Minibinder swaps against a MmcQ/YjbR family DNA-binding protein

The target is a MmcQ/YjbR family DNA-binding protein from Pseudomonadota.

Target sequence: MNLKRYNQYCRSKHASTYVNQWGGSDVWKIGGKVFALARVDKNDILGISFKTSEANFYFLREKDNYRPAPYLASRGMLWIQYYDSTLKHSLATDSDPIIDEELAYYLDESYRLVSLNLTKKLQRELGLI

Starting binder sequence: SEEEIRELEEEREELKVEIAFIKEKIKQFKEEIKENKDPEEKEELKEELEEAMAVLIILLDELEQVKEKIEEEEEEEEEEEKEEEHEEEQ

The two are predicted to dock like this:
Amino acid sequence: MNLKRYNQYCRSKHASTYVNQWGGSDVWKIGGKVFALARVDKNDILGISFKTSEANFYFLREKDNYRPAPYLASRGMLWIQYYDSTLKHSLATDSDPIIDEELAYYLDESYRLVSLNLTKKLQRELGLI
Amino acid sequence: SEEEIRELEEEREELKVEIAFIKEKIKQFKEEIKENKDPEEKEELKEELEEAMAVLIILLDELEQVKEKIEEEEEEEEEEEKEEEHEEEQ
């Protein structure tokens, strides 16, 4: 998944908001809370971090190009980072439709999980329920 | 429930510890960048700093969310107490 496709996908999520954090990260939020974060260098994605269910966390930590998100290891902090361990910044070669669909599924799950964890009041205000 | 509030309060305190840890890492990276004379090593340290800063944003959002959920749960518990008082008066 290249940077353009990542941002287009995240922008398509209902009520999502964008932040470019310190020029180095393309951050997407729902209800003021991060559901997707891409670290960027010269328009290349260095890694994509997202929230997971417990089941998906333990599955993805064993999967090639996925790892527990750096520094986010704690009870209840189920975050995974997608990265290419074989290439310096390999996400620029990511026009593979199978990988793009896989990442889209997990980004959608992150959006859903973060949305569900918002207060009921905020969920109603945003039109999520 | 009081148990849900207690669990959220424990999570809040754990997040505070993690935030303090990552803030200290950020401080250390900034100091190492200032002291380093090698452009390649400085660039590696800047990448570590950016990763740590990204983590801090996520942790701050999680902490805010836990605080908001504590408030929501406390409001729900107050409503339950008022309903119980009303039923006891009957």

All structures and effects below are model-based predictions, and none has been tested experimentally.

Introduce E to D at position 62, in the binder's second helix, and what you get is a predicted decline in binding. E62 forms a salt bridge with target K51 and rests against target M77. The shorter D62 loses both and pairs with target K33, while binder D61 and E64 lose contact with that lysine. Reach seems to matter as well as charge, and the starting design remains the current lead.

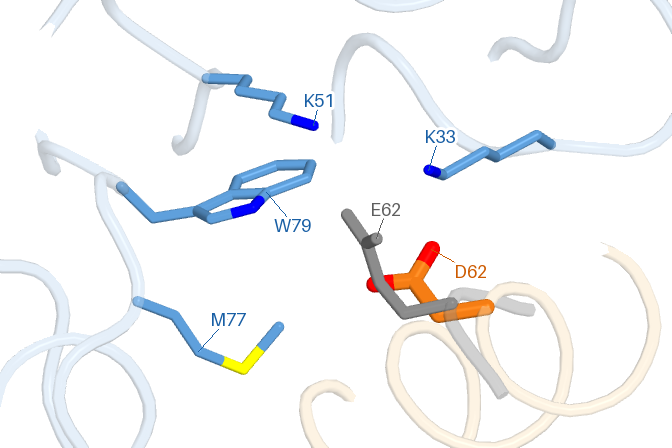
E to D at position 62, with the old side chain gray, the new one orange, and target K33, K51, M77 and W79 blue. These views use one predicted model apiece and draw its polar contacts as dashes; the description keeps to bonds found in a majority of the models.

Once E to F at position 14 and E to Q at position 51 are introduced, the predicted binding is about the same. In the first helix, F14 gives up a salt bridge with target R75 and only grazes R75 and M77. Q51 still lies against the target's R39, P70 and Y71, but trades the R39 salt bridge for a hydrogen bond to Q81. Gains and losses may cancel, and neither swap is kept.

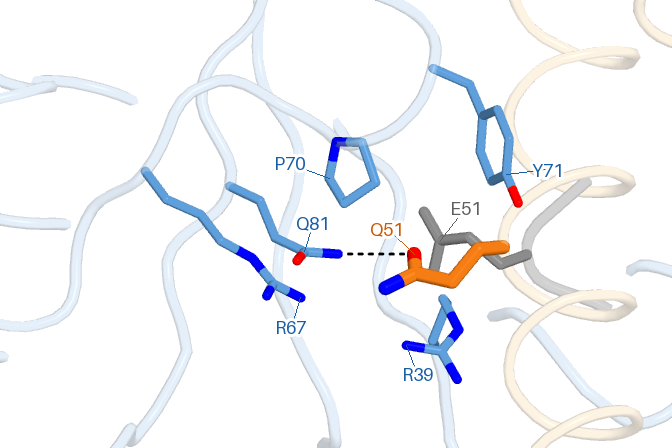
E to Q at position 51, with target R39, R67, P70, Y71 and Q81.

Relative to the current lead, E to M at position 14 strengthens the predicted association. The salt bridge with target R75 disappears and M14 finds no lasting partner, so the contacts do not explain the gain. This mutant becomes the current lead.

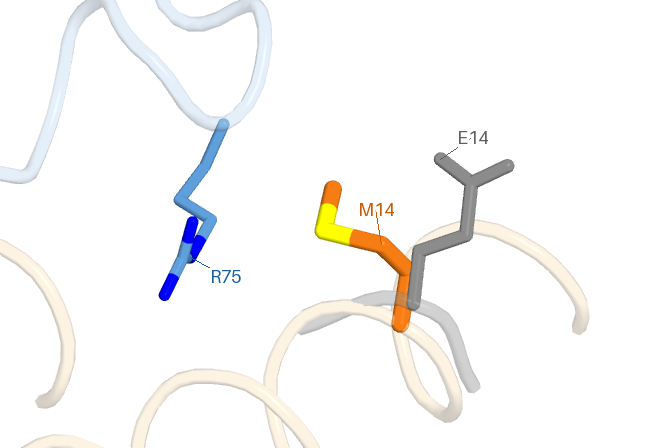
E to M at position 14, with target R75.

Swapping I to L at position 22 and I to M at position 57 likely makes the binder much looser. L22 meets target Y71 just as I22 does. I57 nestles against the target's Q21, W22 and L37, whereas M57 keeps Q21 but leaves the other two for V27 and V34. Branched isoleucine may fit this surface better than flexible methionine, though either swap could be responsible. Both are dropped.

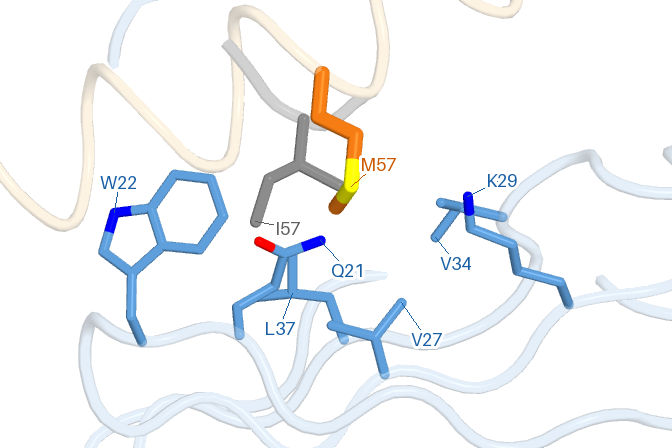
I to M at position 57, with target Q21, W22, V27, K29, V34 and L37.

Compared with the current lead, Q to K at position 65 with E to D at position 76 makes the predicted interaction much weaker. Q65 lies against target K33 and hydrogen-bonds to target N117, while E76 only brushes target K120. The mutant cannot be placed reliably on the target, so its contacts are unknown. Repulsion between the new lysine and K33 is one possibility. Neither swap is kept.

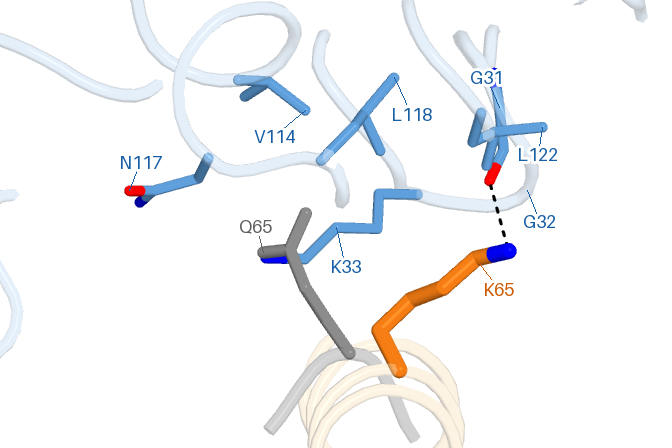
Q to K at position 65, with target G31, G32, K33, V114, N117, L118 and L122.

Introduce E to N at position 47 and E to G at position 50, and you get a predicted improvement in binding. Both glutamates make only glancing contact with R39, on a target strand. N47 hydrogen-bonds to it through side chain and backbone, and G50 through its backbone. Smaller residues may let the arginine approach the second helix more closely. The pair joins the current lead.

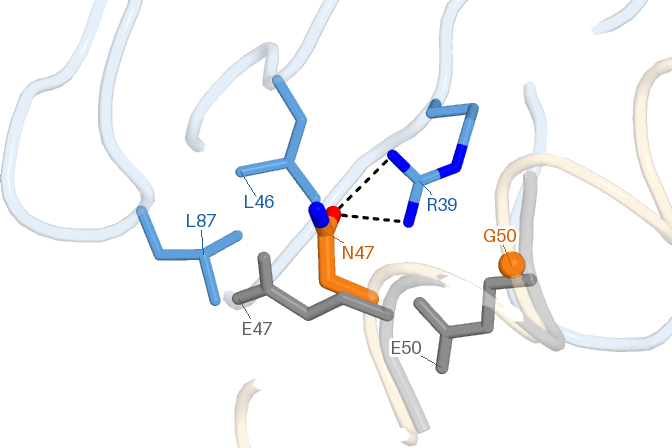
E to N at position 47 and E to G at position 50, with target R39, L46 and L87.

With E to R at position 18 and E to R at position 68, the design becomes a much weaker binder in the model. E18 forms a salt bridge with target R75, and E68 with target K33. R18 still lies along R75 and hydrogen-bonds to its backbone, but R68 makes only faint contacts, and binder E62 loses target K51. Adding positive charge near these basic residues is a plausible cause. Both swaps are discarded.

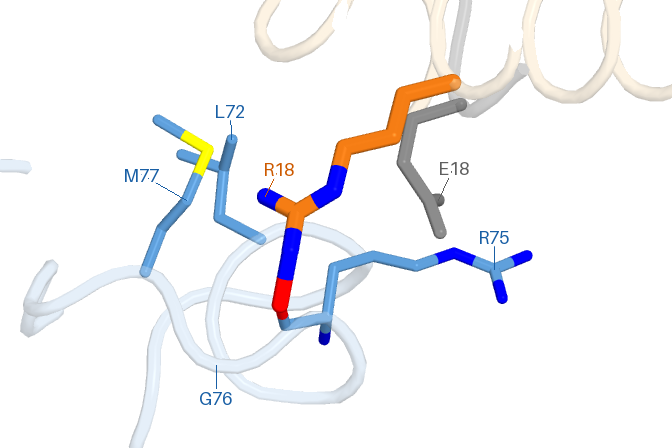
E to R at position 18, with target L72, R75, G76 and M77.

K to Q at position 46 leaves the predicted association essentially unaltered. Neither side chain engages the target consistently, which probably explains the indifference. The current lead keeps K46.

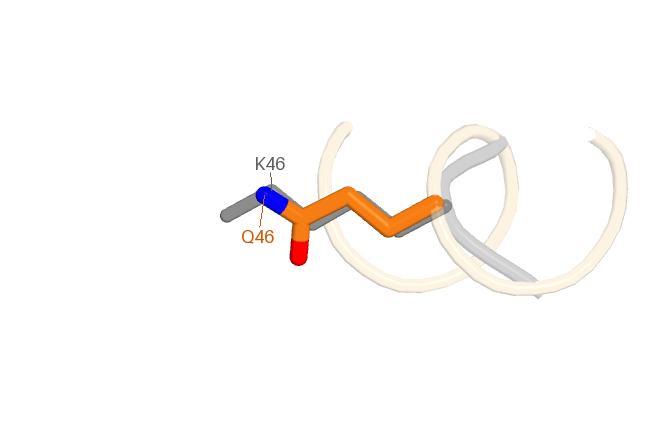
K to Q at position 46, with no target residue close enough to draw.

E to D at position 62, now made in the current lead, likely gives a looser binder. Here E62 hydrogen-bonds to target W79 as well as reaching K51 and M77. D62 again abandons these partners for target K33, and binder E64 and E68 lose their hold on it. The shorter acid appears to compete for a lysine that already has partners, and E62 stays.

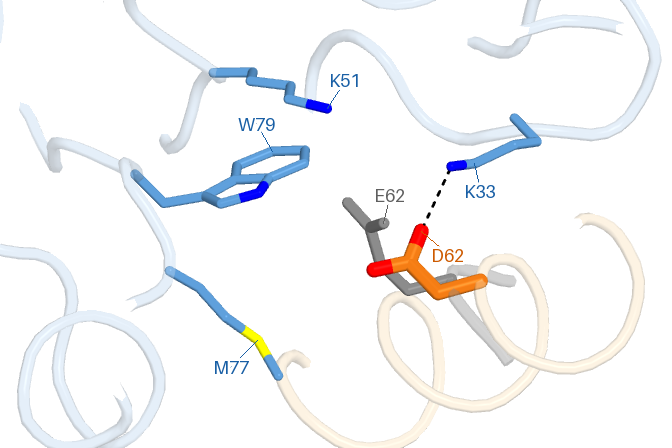
E to D at position 62, with target K33, K51, M77 and W79.

Together, L to Y at position 15 and D to Y at position 61 make the predicted interaction neither stronger nor weaker. Y15 touches target M77 more lightly than L15 does. Y61 gives up the salt bridge to target K29 and the hydrogen bond to the backbone of V34, but leans on both residues and hydrogen-bonds to target Q21. The ring may make up for the lost charge. Neither swap is carried forward.

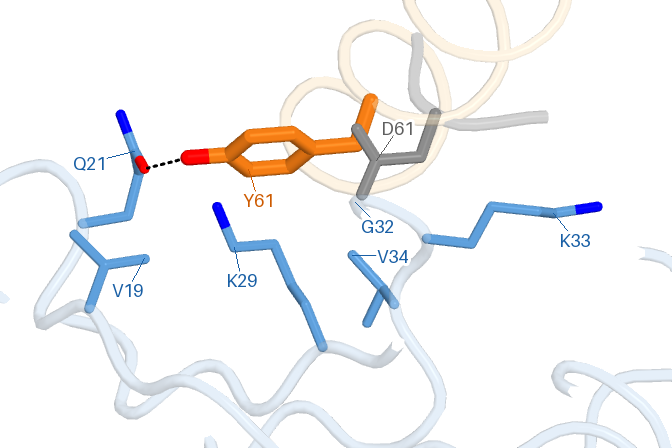
D to Y at position 61, with target V19, Q21, K29, G32, K33 and V34.

Introduce L to I at position 60 and there is no real shift in predicted binding. L60 just skims target W22 and I60 has no persistent contact, so little seems to be at stake. L60 stays.

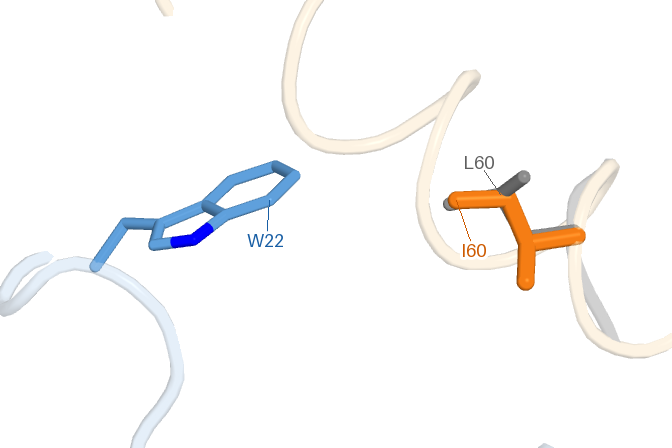
L to I at position 60, with target W22.

Once K to V at position 25 and N to D at position 47 are introduced, the mutant is predicted to be a much weaker binder. V25 sits more firmly against target Y71 than K25 does. D47 keeps the backbone hydrogen bond to target R39 and turns the side-chain bond into a salt bridge. These contacts look favorable and do not account for the loss. Both swaps are dropped.

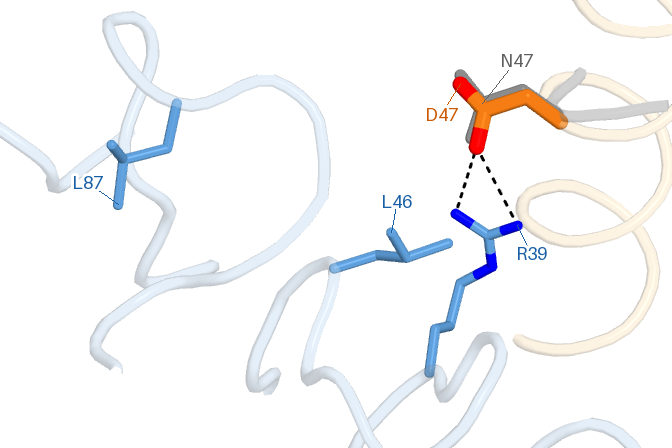
N to D at position 47, with target R39, L46 and L87.

Relative to the current lead, E to M at position 18 with Q to N at position 65 strengthens the computed association. M18 exchanges the salt bridge with target R75 for nonpolar contact with L72, R75 and M77. N65 loses target L118 but still meets K33 and hydrogen-bonds to the backbone of N117. Better coverage of the hydrophobic patch may help, although the two swaps cannot be separated. This mutant becomes the current lead.

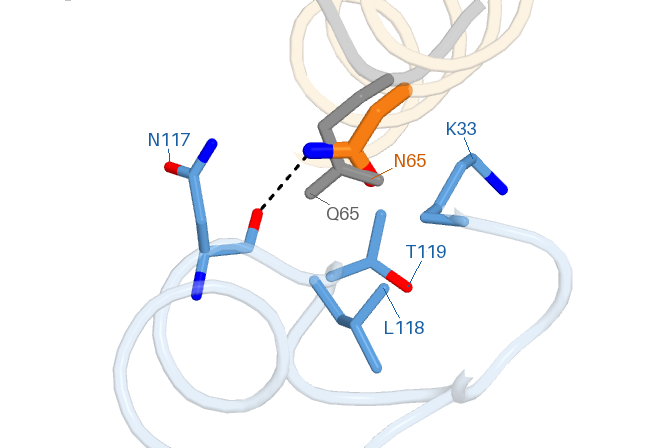
Q to N at position 65, with target K33, N117, L118 and T119.

K to R at position 69 likely makes the binder neither tighter nor looser. Both side chains lie against target N117 and hydrogen-bond to it, though only lysine also bonds to its backbone. Either long donor seems adequate, and K69 stays.

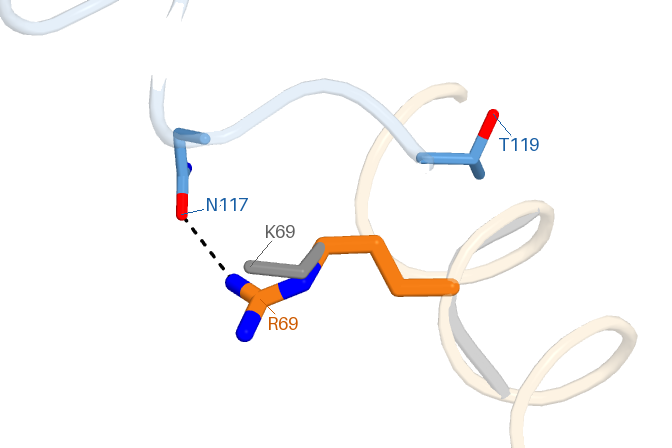
K to R at position 69, with target N117 and T119.

Combining L to M at position 59 and E to M at position 72 makes the modelled interaction much weaker. M59 keeps target L72 but loses M77. E72 hydrogen-bonds to the backbone of target K120 and K121, which methionine's side chain cannot do, and M72 retains only T119. Poorer central packing, the lost polar anchor or both may be responsible. Neither swap is kept.

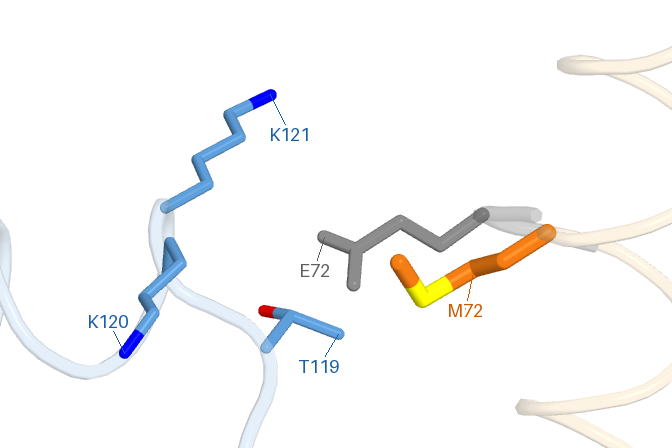
E to M at position 72, with target T119, K120 and K121.

Introduce E to S at position 51 and I to F at position 58, and the result is a large predicted decline in binding. S51 hydrogen-bonds to target R39 but loses the salt bridge and the bond to target Q81. F58 keeps the target's V34, L72 and W79 while trading L37 for M77. Binder N47 and G50 also lose hydrogen bonds to R39, and A54 loses L37. The bulky ring may unseat the helix, or serine may support R39 poorly. Both are discarded.

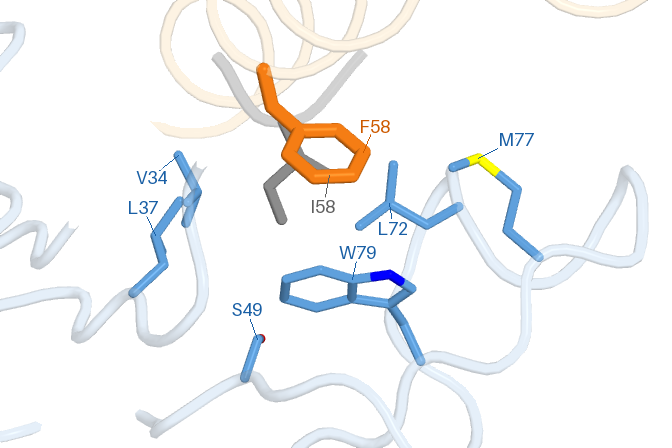
I to F at position 58, with target V34, L37, S49, L72, M77 and W79.

With K to R at position 25 and E to D at position 48, predicted binding is about as tight as before. R25, like K25, only grazes target Y71, and neither acid at 48 holds on to the target. These conservative swaps seem too peripheral to matter and are not kept.

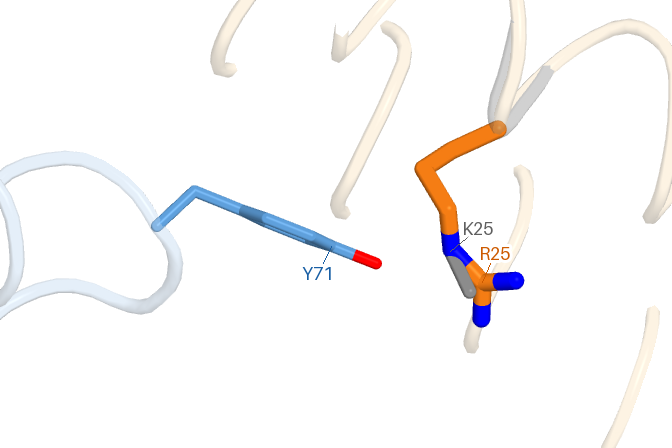
K to R at position 25, with target Y71.

The best design overall carries E to M at positions 14 and 18, E to N at 47, E to G at 50 and Q to N at 65. It is predicted to bind far better than the start, with a confidently modelled interface.

Final binder sequence: SEEEIRELEEEREMLKVMIAFIKEKIKQFKEEIKENKDPEEKEELKNELGEAMAVLIILLDELENVKEKIEEEEEEEEEEEKEEEHEEEQ

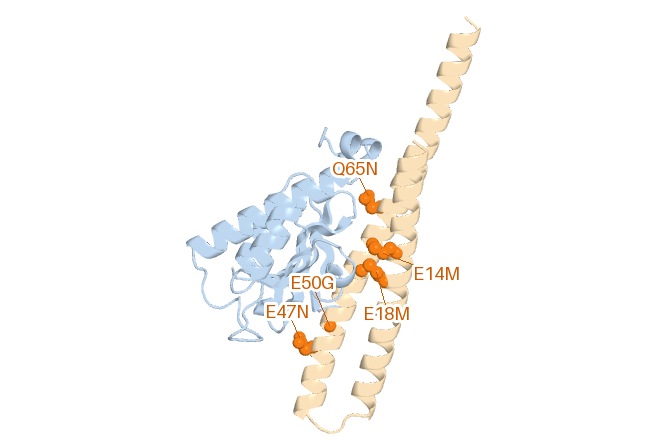
The final complex, with the target pale blue, the binder pale orange and side chains that differ from the start as orange spheres.

The predictions favor a hydrophobic center on the second helix, with binder A54, V55, I57, I58 and L59 covering the target's W22, V34, L37, Y71, L72, M77 and W79. From the first helix, L15, M18, F21 and I22 extend that cover, and methionine is favored over glutamate at 14. Mutants with methionine at 57 or 59, or phenylalanine at 58, fare much worse, though each carries a second swap.

Around that center, the predictions favor well-placed polar groups. Binder N47, G50 and E51 hold target R39, full-length E62 reaches K51, and E68 pairs with K33. Binder N65 and K69 bond to target N117, and E72 to the backbone of K120 and K121, while positions 46, 48 and 60 tolerate the swaps tried. The clearest thing to avoid is aspartate at 62. Paired swaps also argue against new positive charge at 18, 65 or 68, methionine at 72, serine at 51, and V25 with D47, whose added salt bridge comes with much weaker predicted binding.